User: The target is Four helix bundle protein, from Nitrospirota.
Target sequence: MTDAILLAYKEVENSMERFTLLLQSHVETMGAAPANSPEQVFRLSQGSKAMRDSAMIYLSYAKYVAYGMPETEDLVQDELQG
Starting nanobody, numbered straight along its chain: QVQLVESGGGLVQAGGSLRLSCAASGITSSTSVLGWYRQAPGKERELVAGIFSSSGDTYYADSVKGRFTISRDNAKNTVYLQMNSLKPEDTAVYYCAAIELFSSGKTYWGQGTQVTVSS

Folding the sequences together gives this model.
């Protein structure tokens, strides 16, 4: 069971990395393309930043769970730094 | 600190091959992607290929898929880009990059290596 949860976490992590990388690249090229309005480019850029921030929070706790919720008093404040 | 040093660029005739190398130091567990970008004169820098550190999976831009292969030697912290069937439109400065998608959001860049493909 723990192995299955860890594998599922790794699939989620990989998918989020791929989506985030590709979206970041896409936003950068949209700004140079004449077909896209400046308002659409700005809105997607802000949304992609919000999604990246949410993914960071999600992955931080998901990783903690996937690795068995290691118990240590000293890590409660510091472990989340990355 | 992250340092990236590219090598292997040069002049090659169309249809030829080159292998780029990127010696990486200071890479941490926060590095999500090691990859290659390129920038042709007058154009935006574009993602060419990447390796995701968490899975080892790869990504290729459509324009290079089937011709370029990215690989990594974890023991040497070196990333390679094998470029086959080169075309004049592949002419660009190629940059190695290390990307921290979810920690700092920062991209670290090498100095670049010139690839010129003559017709």
Every structure and every binding call here comes from computational prediction; nothing has been measured.

User: First design: F52Y, S54K and T58Y in CDR2, with L101W in CDR3. Is it predicted to bind better or worse than the start?

Advisor: In the start, F52 packs on the target's E17, R18 and L21. S54 packs on E13 and hydrogen-bonds E17, T58 gives R18 a backbone hydrogen bond, and L101 packs on E17, T20 and L21 with a backbone hydrogen bond to R52. The prediction is far worse, and the start remains the best design so far. None of the four new side chains is placed with confidence. One possible reason is bulk, since W101 and Y58 are much larger than what they replace.

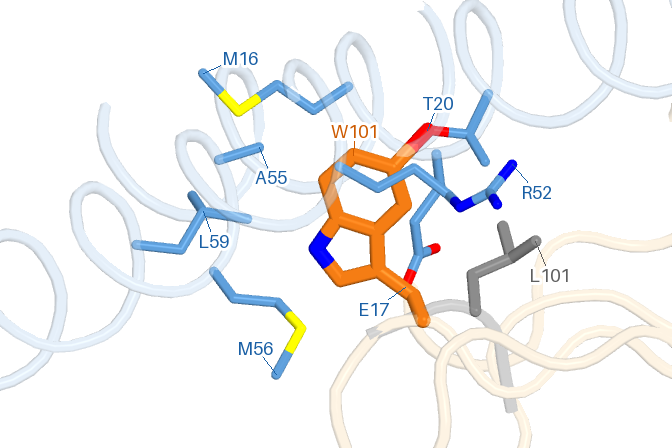
L101W, with the old side chain in gray, the new one in orange and target residues including E17, T20 and R52 in blue. In every panel, a dashed line is a polar contact in that particular model; only those that persist from model to model count as bonds in the text.

User: Next, F52K and D57K, both in CDR2. Is that worth synthesizing, going by predicted affinity?

Advisor: F52 makes the packing just described, and D57 hydrogen-bonds the target's N14. Probably not worth it: predicted binding is far worse, so the start stays in front. The model gives no reliable placement for either lysine. K52 probably suits L21 poorly, being charged where a greasy ring had been.

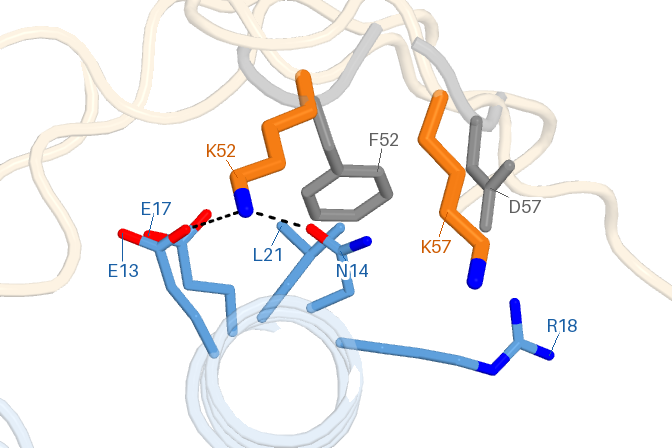
F52K and D57K, drawn with target residues E13, N14, E17, R18 and L21.

User: Would Y59G in CDR2 plus F102A in CDR3 be predicted to disrupt binding?

Advisor: Y59 packs on the target's L22. F102 has the widest contact of all, against M16, E17, T20, R52, A55, M56 and L59. Yes, the model expects severe disruption, and the start is kept. The new contacts can't be read with confidence, but both mutations strip away large aromatic side chains, which probably leaves those target residues poorly covered.

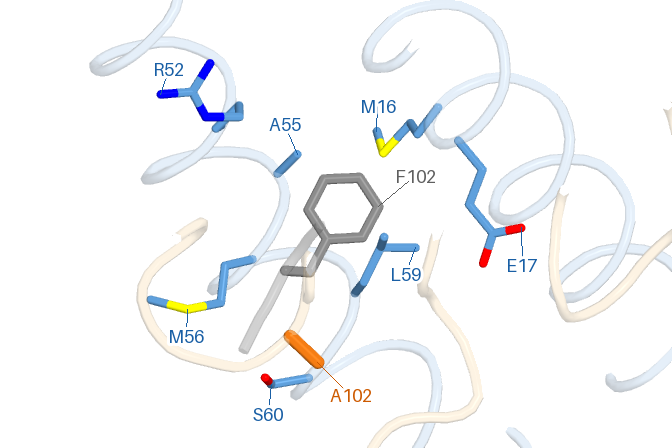
F102A, drawn with target residues including M16, A55, M56 and L59.

User: Now CDR1: T31I and S32N. Is predicted binding gained or reduced?

Advisor: T31 has no steady contact with the target, and S32 only grazes E17. Neither: predicted binding is about the same, so the start carries on unchanged. I31 still finds no steady partner and N32 still only grazes E17, which fits the flat result. F102 does lose its packing on R52, apparently at little cost.

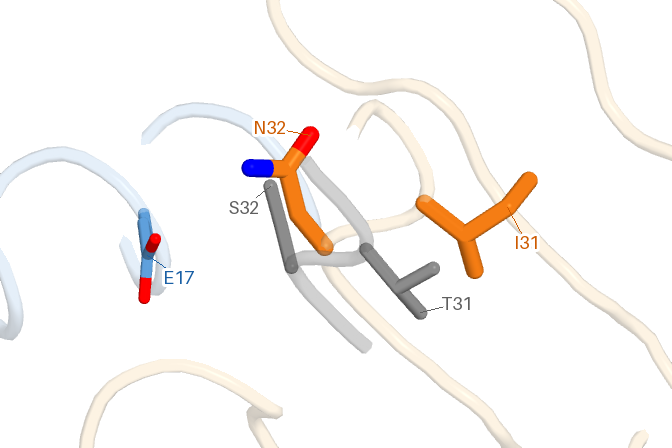
S32N and T31I, drawn with target residue E17.

User: Tell me what S32Q, S54L, F102I and S104N together do to predicted affinity.

Advisor: S32 grazes E17, S54 contacts E13 and E17, F102 fills its broad site, and S104 lightly touches R52. The combination lowers predicted affinity by a large margin, and the start holds its place. No new contact is modelled reliably. I102 is greasy but has no aromatic ring, and L54 can't replace the serine's hydrogen bond to E17; either may contribute.

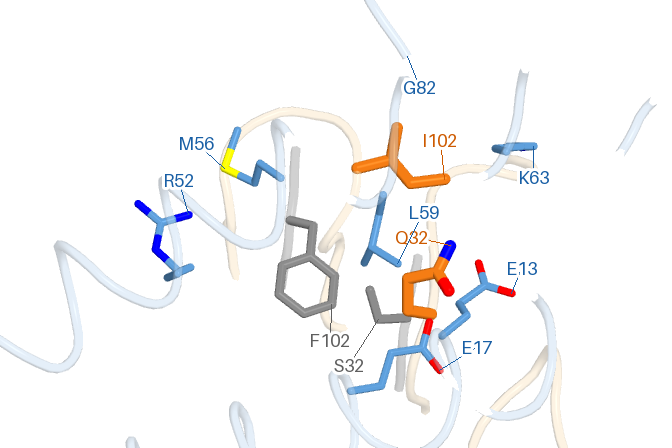
F102I and S32Q, laid onto the earlier design's pose, with target residues including E17, R52, M56 and L59.

User: F52Y and F102Y keep both rings. Is the prediction better or worse than the best design so far?

Advisor: Both phenylalanines pack directly on the target, F52 around L21 and F102 around M16, A55, M56 and L59. The call is far worse, so neither tyrosine is kept. The model is unsure where they sit. The added hydroxyls may be a poor match for greasy surroundings, though the pair can't show which one matters more.

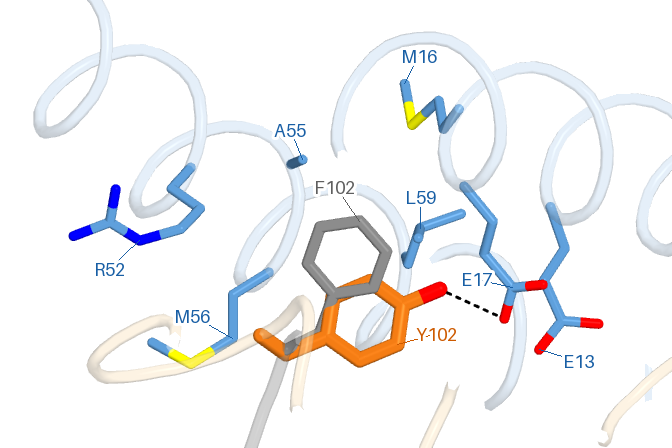
F102Y, drawn with target residues including M16, E17, M56 and L59.

User: Is S30N, S54D, S55G, T107P worth making, judged by predicted affinity?

Advisor: S30 has no steady contact. S54 meets E13 and E17, S55 packs on and hydrogen-bonds N14, and T107, in CDR3, grazes Q24. Probably not: predicted binding is far worse, and the start stays the reference. No confident contacts emerge. D54 would put a negative charge near two acidic target residues, E13 and E17, so repulsion is a plausible factor among four changes.

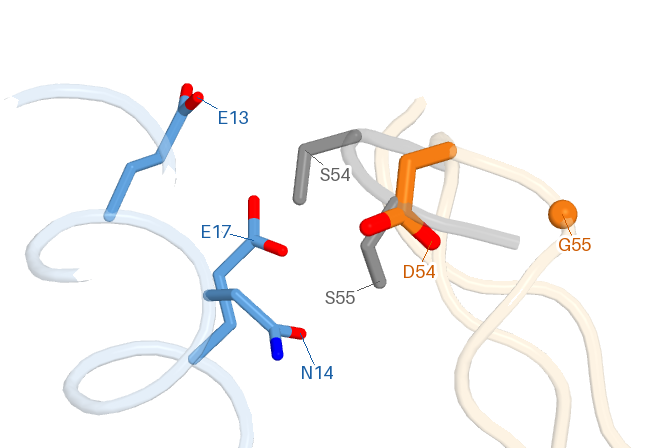
S54D and S55G, laid onto the earlier design's pose, with target residues E13, N14 and E17.

User: Would S54T, Y59R, L101R and S103D be predicted to disrupt binding?

Advisor: S54 contacts E13 and E17, Y59 packs on L22, L101 packs around L21, and S103 lightly touches M56. Yes, strong disruption is predicted, and the best design so far doesn't change. The new side chains have no dependable positions. Three of them bring charge, two into spots that had packed on leucines, which is a likely source of trouble.

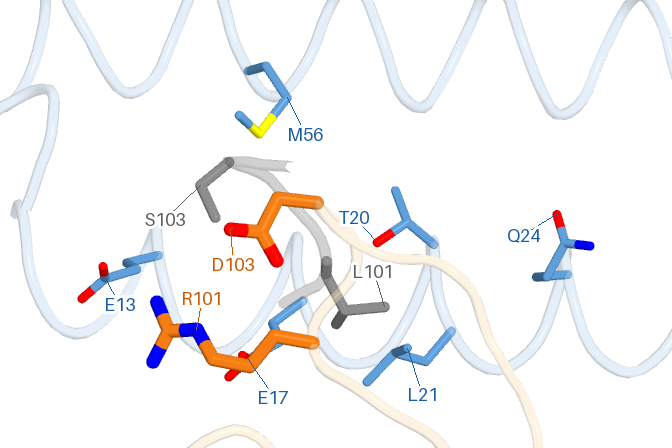
L101R and S103D, drawn with target residues including E17, L21, Q24 and M56.

User: With S32N and S54G, is predicted binding gained or reduced?

Advisor: S32 barely meets E17, while S54 packs on E13 and hydrogen-bonds E17. Neither: predicted binding is about the same, and the start is retained. N32 now hydrogen-bonds E17, while G54 has no steady contact. One hydrogen bond to E17 may stand in for the other. Packing by S55 on N14 and by F102 on R52 also disappears.

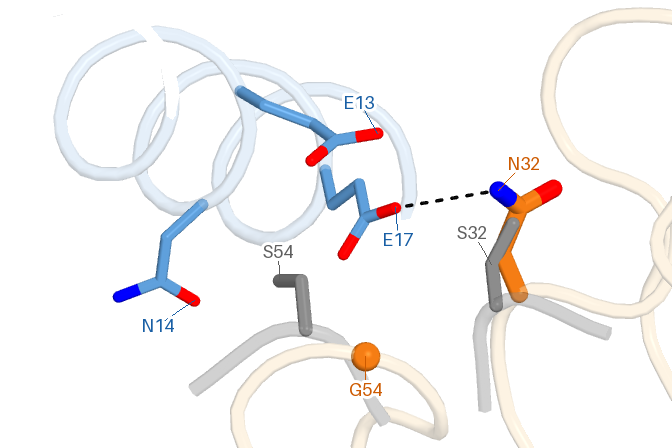
S54G and S32N, drawn with target residues E13, N14 and E17.

User: What do D57L, F102G, S103G and T107V do to predicted affinity?

Advisor: D57 hydrogen-bonds N14, F102 covers its broad patch, and S103 and T107 graze M56 and Q24. Predicted affinity falls sharply, so the start remains ahead. The modelled interface is too uncertain to list new contacts. Glycine leaves nothing of F102's side chain to pack, probably a heavy loss, but the other three changes aren't tested separately.

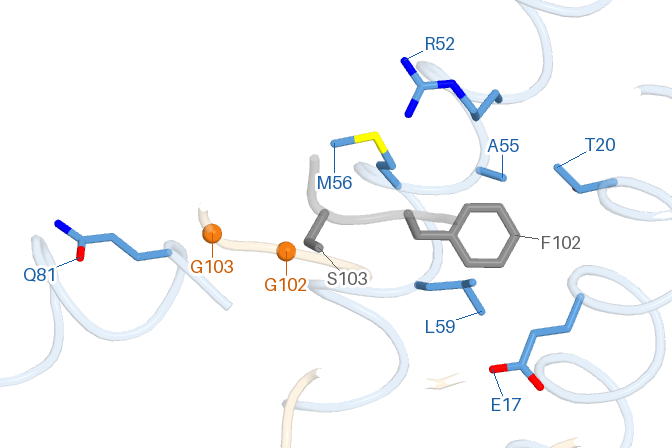
F102G and S103G, laid onto the earlier design's pose, with target residues including E17, R52, M56 and L59.

User: F52Y again, now with L101S. Is it predicted to be better or worse?

Advisor: F52 packs on E17, R18 and L21; L101 packs on E17, T20 and L21 and bonds R52 through its backbone. Far worse, the model says, and both mutations are dropped. Neither new residue is confidently placed. Both swaps add polarity beside L21, and S101 is also small, so weaker greasy packing is a reasonable guess.

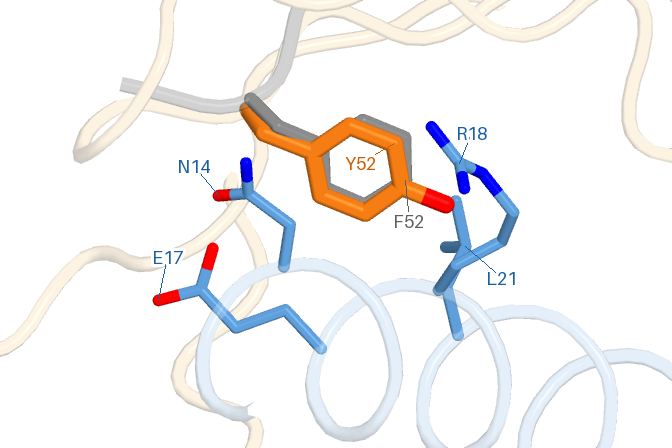
F52Y, drawn with target residues N14, E17, R18 and L21.

User: Is S29R in CDR1 with L101M in CDR3 worth synthesizing, on the prediction?

Advisor: S29 only brushes G82, and L101 has the contacts just named. Probably not: predicted binding is worse, though not drastically, and the start stays best. This time the contacts are readable. R29 packs on G82, and M101 keeps the packing on E17, T20 and L21 but loses the backbone hydrogen bond to R52. That loss may explain the drop.

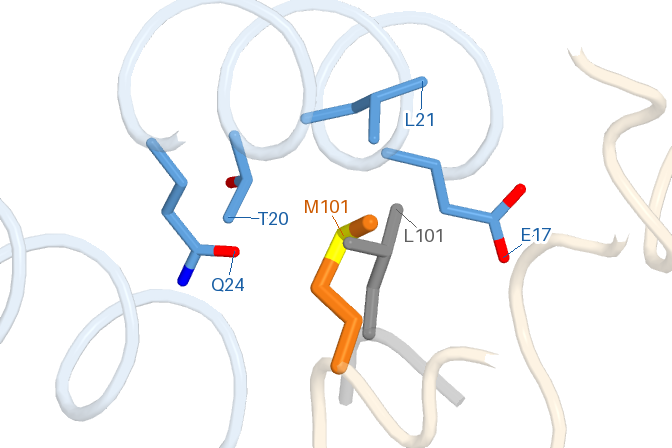
L101M, drawn with target residues E17, T20, L21 and Q24.

User: Would S54H and T107K be predicted to disrupt binding?

Advisor: S54 packs on E13 and hydrogen-bonds E17; T107 grazes Q24. No, predicted binding improves, and this becomes the best design so far, carrying H54 and K107 forward. H54 repeats the serine's contacts, while K107 forms a salt bridge with the target's E28. That pairing of opposite charges is the likelier source of the gain, though the two mutations weren't separated.

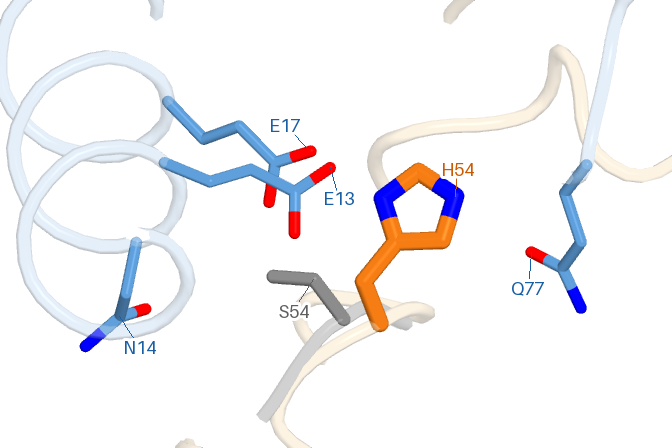
S54H, drawn with target residues E13, N14, E17 and Q77.

User: On that design, S29A, V33I, Y59F and I99L. Is predicted binding gained or reduced?

Advisor: S29 lightly touches D78 and E79, V33 packs on L21, Y59 packs on L22, and I99 grazes L21. Reduced, by a large predicted margin, so the design with H54 and K107 stays as it was. The model doesn't settle on positions for the new residues. These are modest swaps, and the contacts don't explain so large a fall.

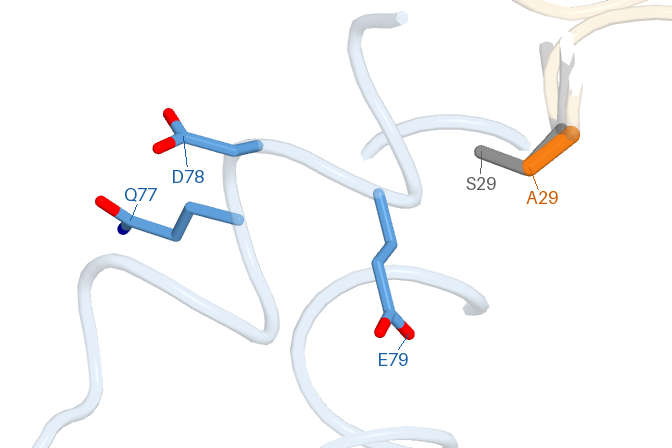
S29A, drawn with target residues Q77, D78 and E79.

User: Tell me what S32R, Y59Q, L101M and F102D do to predicted affinity.

Advisor: S32 grazes E17, Y59 packs on L22, L101 now packs on E17 and L21, and F102 still covers its wide patch. They lower predicted affinity greatly, and none is kept. No trustworthy contacts replace the old ones. D102 sets a charge among M16, A55, M56 and L59, a probable mismatch.

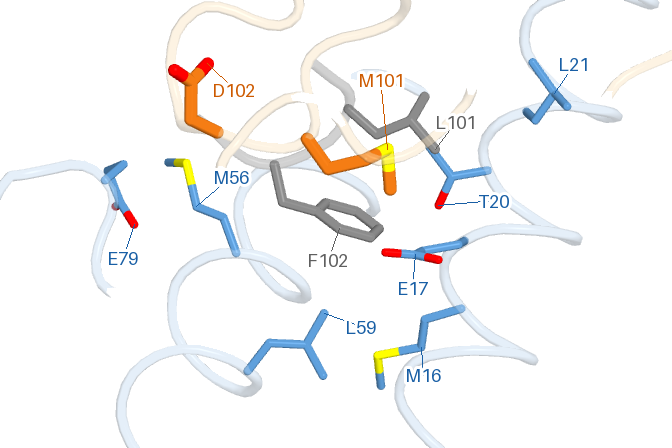
F102D and L101M, laid onto the earlier design's pose, with target residues including M16, L21, M56 and L59.

User: And S32N with L101H: predicted better or worse than the best design so far?

Advisor: S32 grazes E17, and L101 packs on E17 and L21. Far worse by prediction, so S32 and L101 both remain. Neither N32 nor H101 is placed confidently. The contacts give no clear reason, particularly as N32 has twice appeared in designs predicted to bind about as well as their reference.

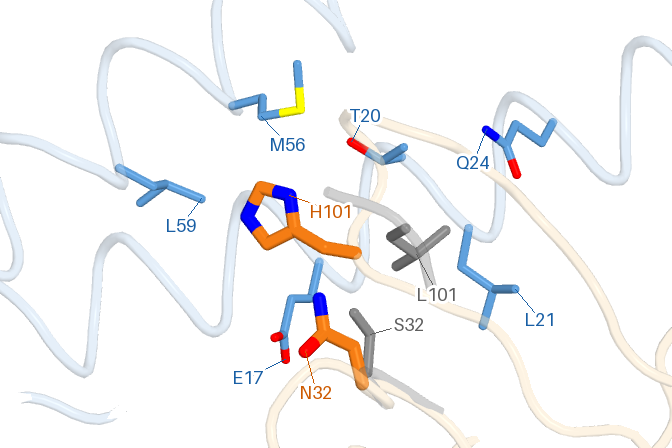
L101H and S32N, laid onto the earlier design's pose, with target residues including E17, T20, L21 and Q24.

User: Is H54F plus F102L worth making, if predicted affinity is the guide?

Advisor: H54 packs on E13 and hydrogen-bonds E17; F102 has its usual broad contact. No, it's predicted to bind far worse, and H54 and F102 stay. F54 only skims N14 and E17. L102 keeps E17, T20 and M56 but loses M16, R52, A55 and L59, probably because leucine is smaller and lacks the ring. A new backbone hydrogen bond from S103 to R52 doesn't rescue the prediction.

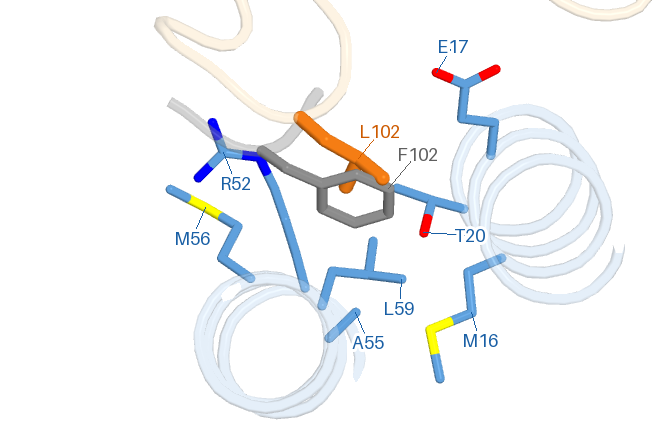
F102L, drawn with target residues including M16, R52, A55, M56 and L59.

User: Would S53L, H54K, L101H and S103G be predicted to disrupt binding?

Advisor: S53 has no steady contact, H54 meets E13 and E17, L101 packs on E17 and L21, and S103 grazes M56. No, predicted binding is far better, and all four mutations join K107 in the new best design. K54 forms a salt bridge with E13. H101 hydrogen-bonds T20, Q24 and the backbone of L21, packs on T20, L21 and R52, and bonds R52 through its own backbone. L53 still has no steady contact, and G103 only grazes R52 and M56.

Elsewhere, S32 gains a hydrogen bond to E17, F52 reaches L22 and I99 packs on L21, while L47 loses L21 and F102 loses T20. The new charged and polar contacts probably help, but the four mutations can't be ranked.

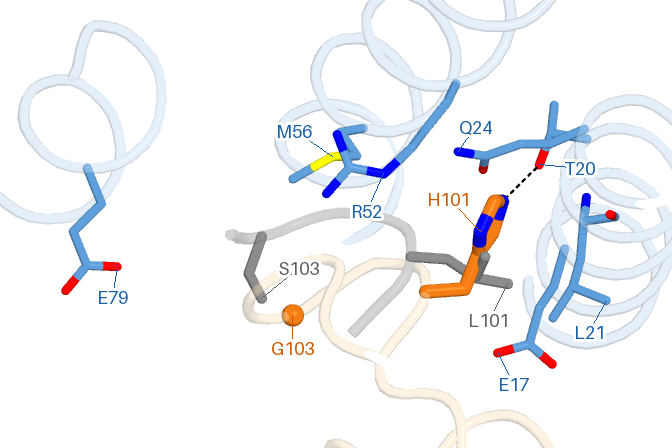
L101H and S103G, drawn with target residues including T20, L21, Q24 and R52.

User: On top of that, D57Y and S104I. Is predicted binding gained or reduced?

Advisor: In this design D57 only grazes R18, and S104 grazes R52. Reduced, by a large predicted margin, so both original residues stay. The new side chains have no clear placement. Y57 gives up a negative charge near the positive R18, which may hurt, but I104 changed at the same time.

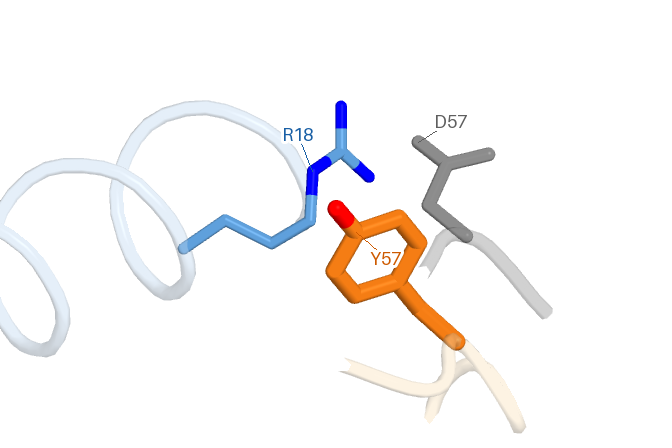
D57Y, drawn with target residue R18.

User: So which design comes out best overall?

Advisor: The one carrying S53L, S54K, L101H, S103G and T107K relative to the start. It's predicted to bind far better than the start, with a confidently modelled interface.
Best design: QVQLVESGGGLVQAGGSLRLSCAASGITSSTSVLGWYRQAPGKERELVAGIFLKSGDTYYADSVKGRFTISRDNAKNTVYLQMNSLKPEDTAVYYCAAIEHFGSGKKYWGQGTQVTVSS

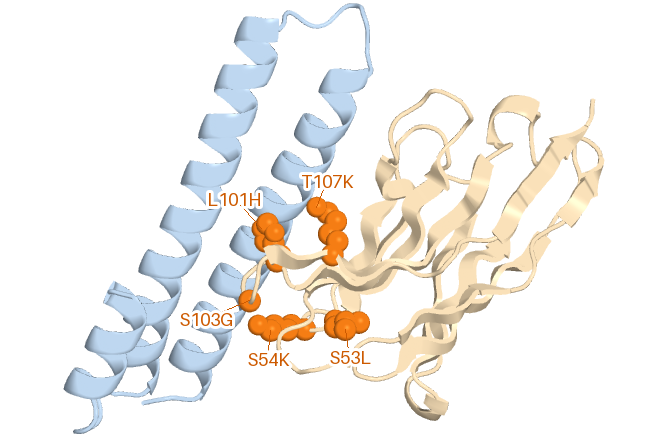
The whole complex, target in pale blue and binder in pale orange, with the side chains that differ from the start as orange spheres.

User: What does this target want from a binder?

Advisor: The predictions favor a large, greasy aromatic at 102, set among M16, A55, M56 and L59. Alanine, glycine, isoleucine, leucine, tyrosine and aspartate there all came with far worse predictions, though always alongside other mutations. F52 follows the same pattern: tyrosine and lysine both fared badly in combination. Keep Y59 against L22 too, since no design that changed it held up in the predictions.

Around that core, the predictions favor matching the target's acidic residues with positive charge: K54 for E13 and K107 for E28. Avoid an acid at 54. Position 54 does depend on its partners, as lysine there also appeared in a design predicted to be far worse, and glycine left the prediction unchanged when N32 came with it.

At 101, histidine can offer both hydrogen bonds and packing around T20, L21 and Q24, but it appears in one design predicted far better and one predicted far worse, so its setting matters. Leave D57 alone, as lysine, leucine and tyrosine all coincided with large predicted losses. Position 32 tolerates asparagine in some settings, with little predicted benefit.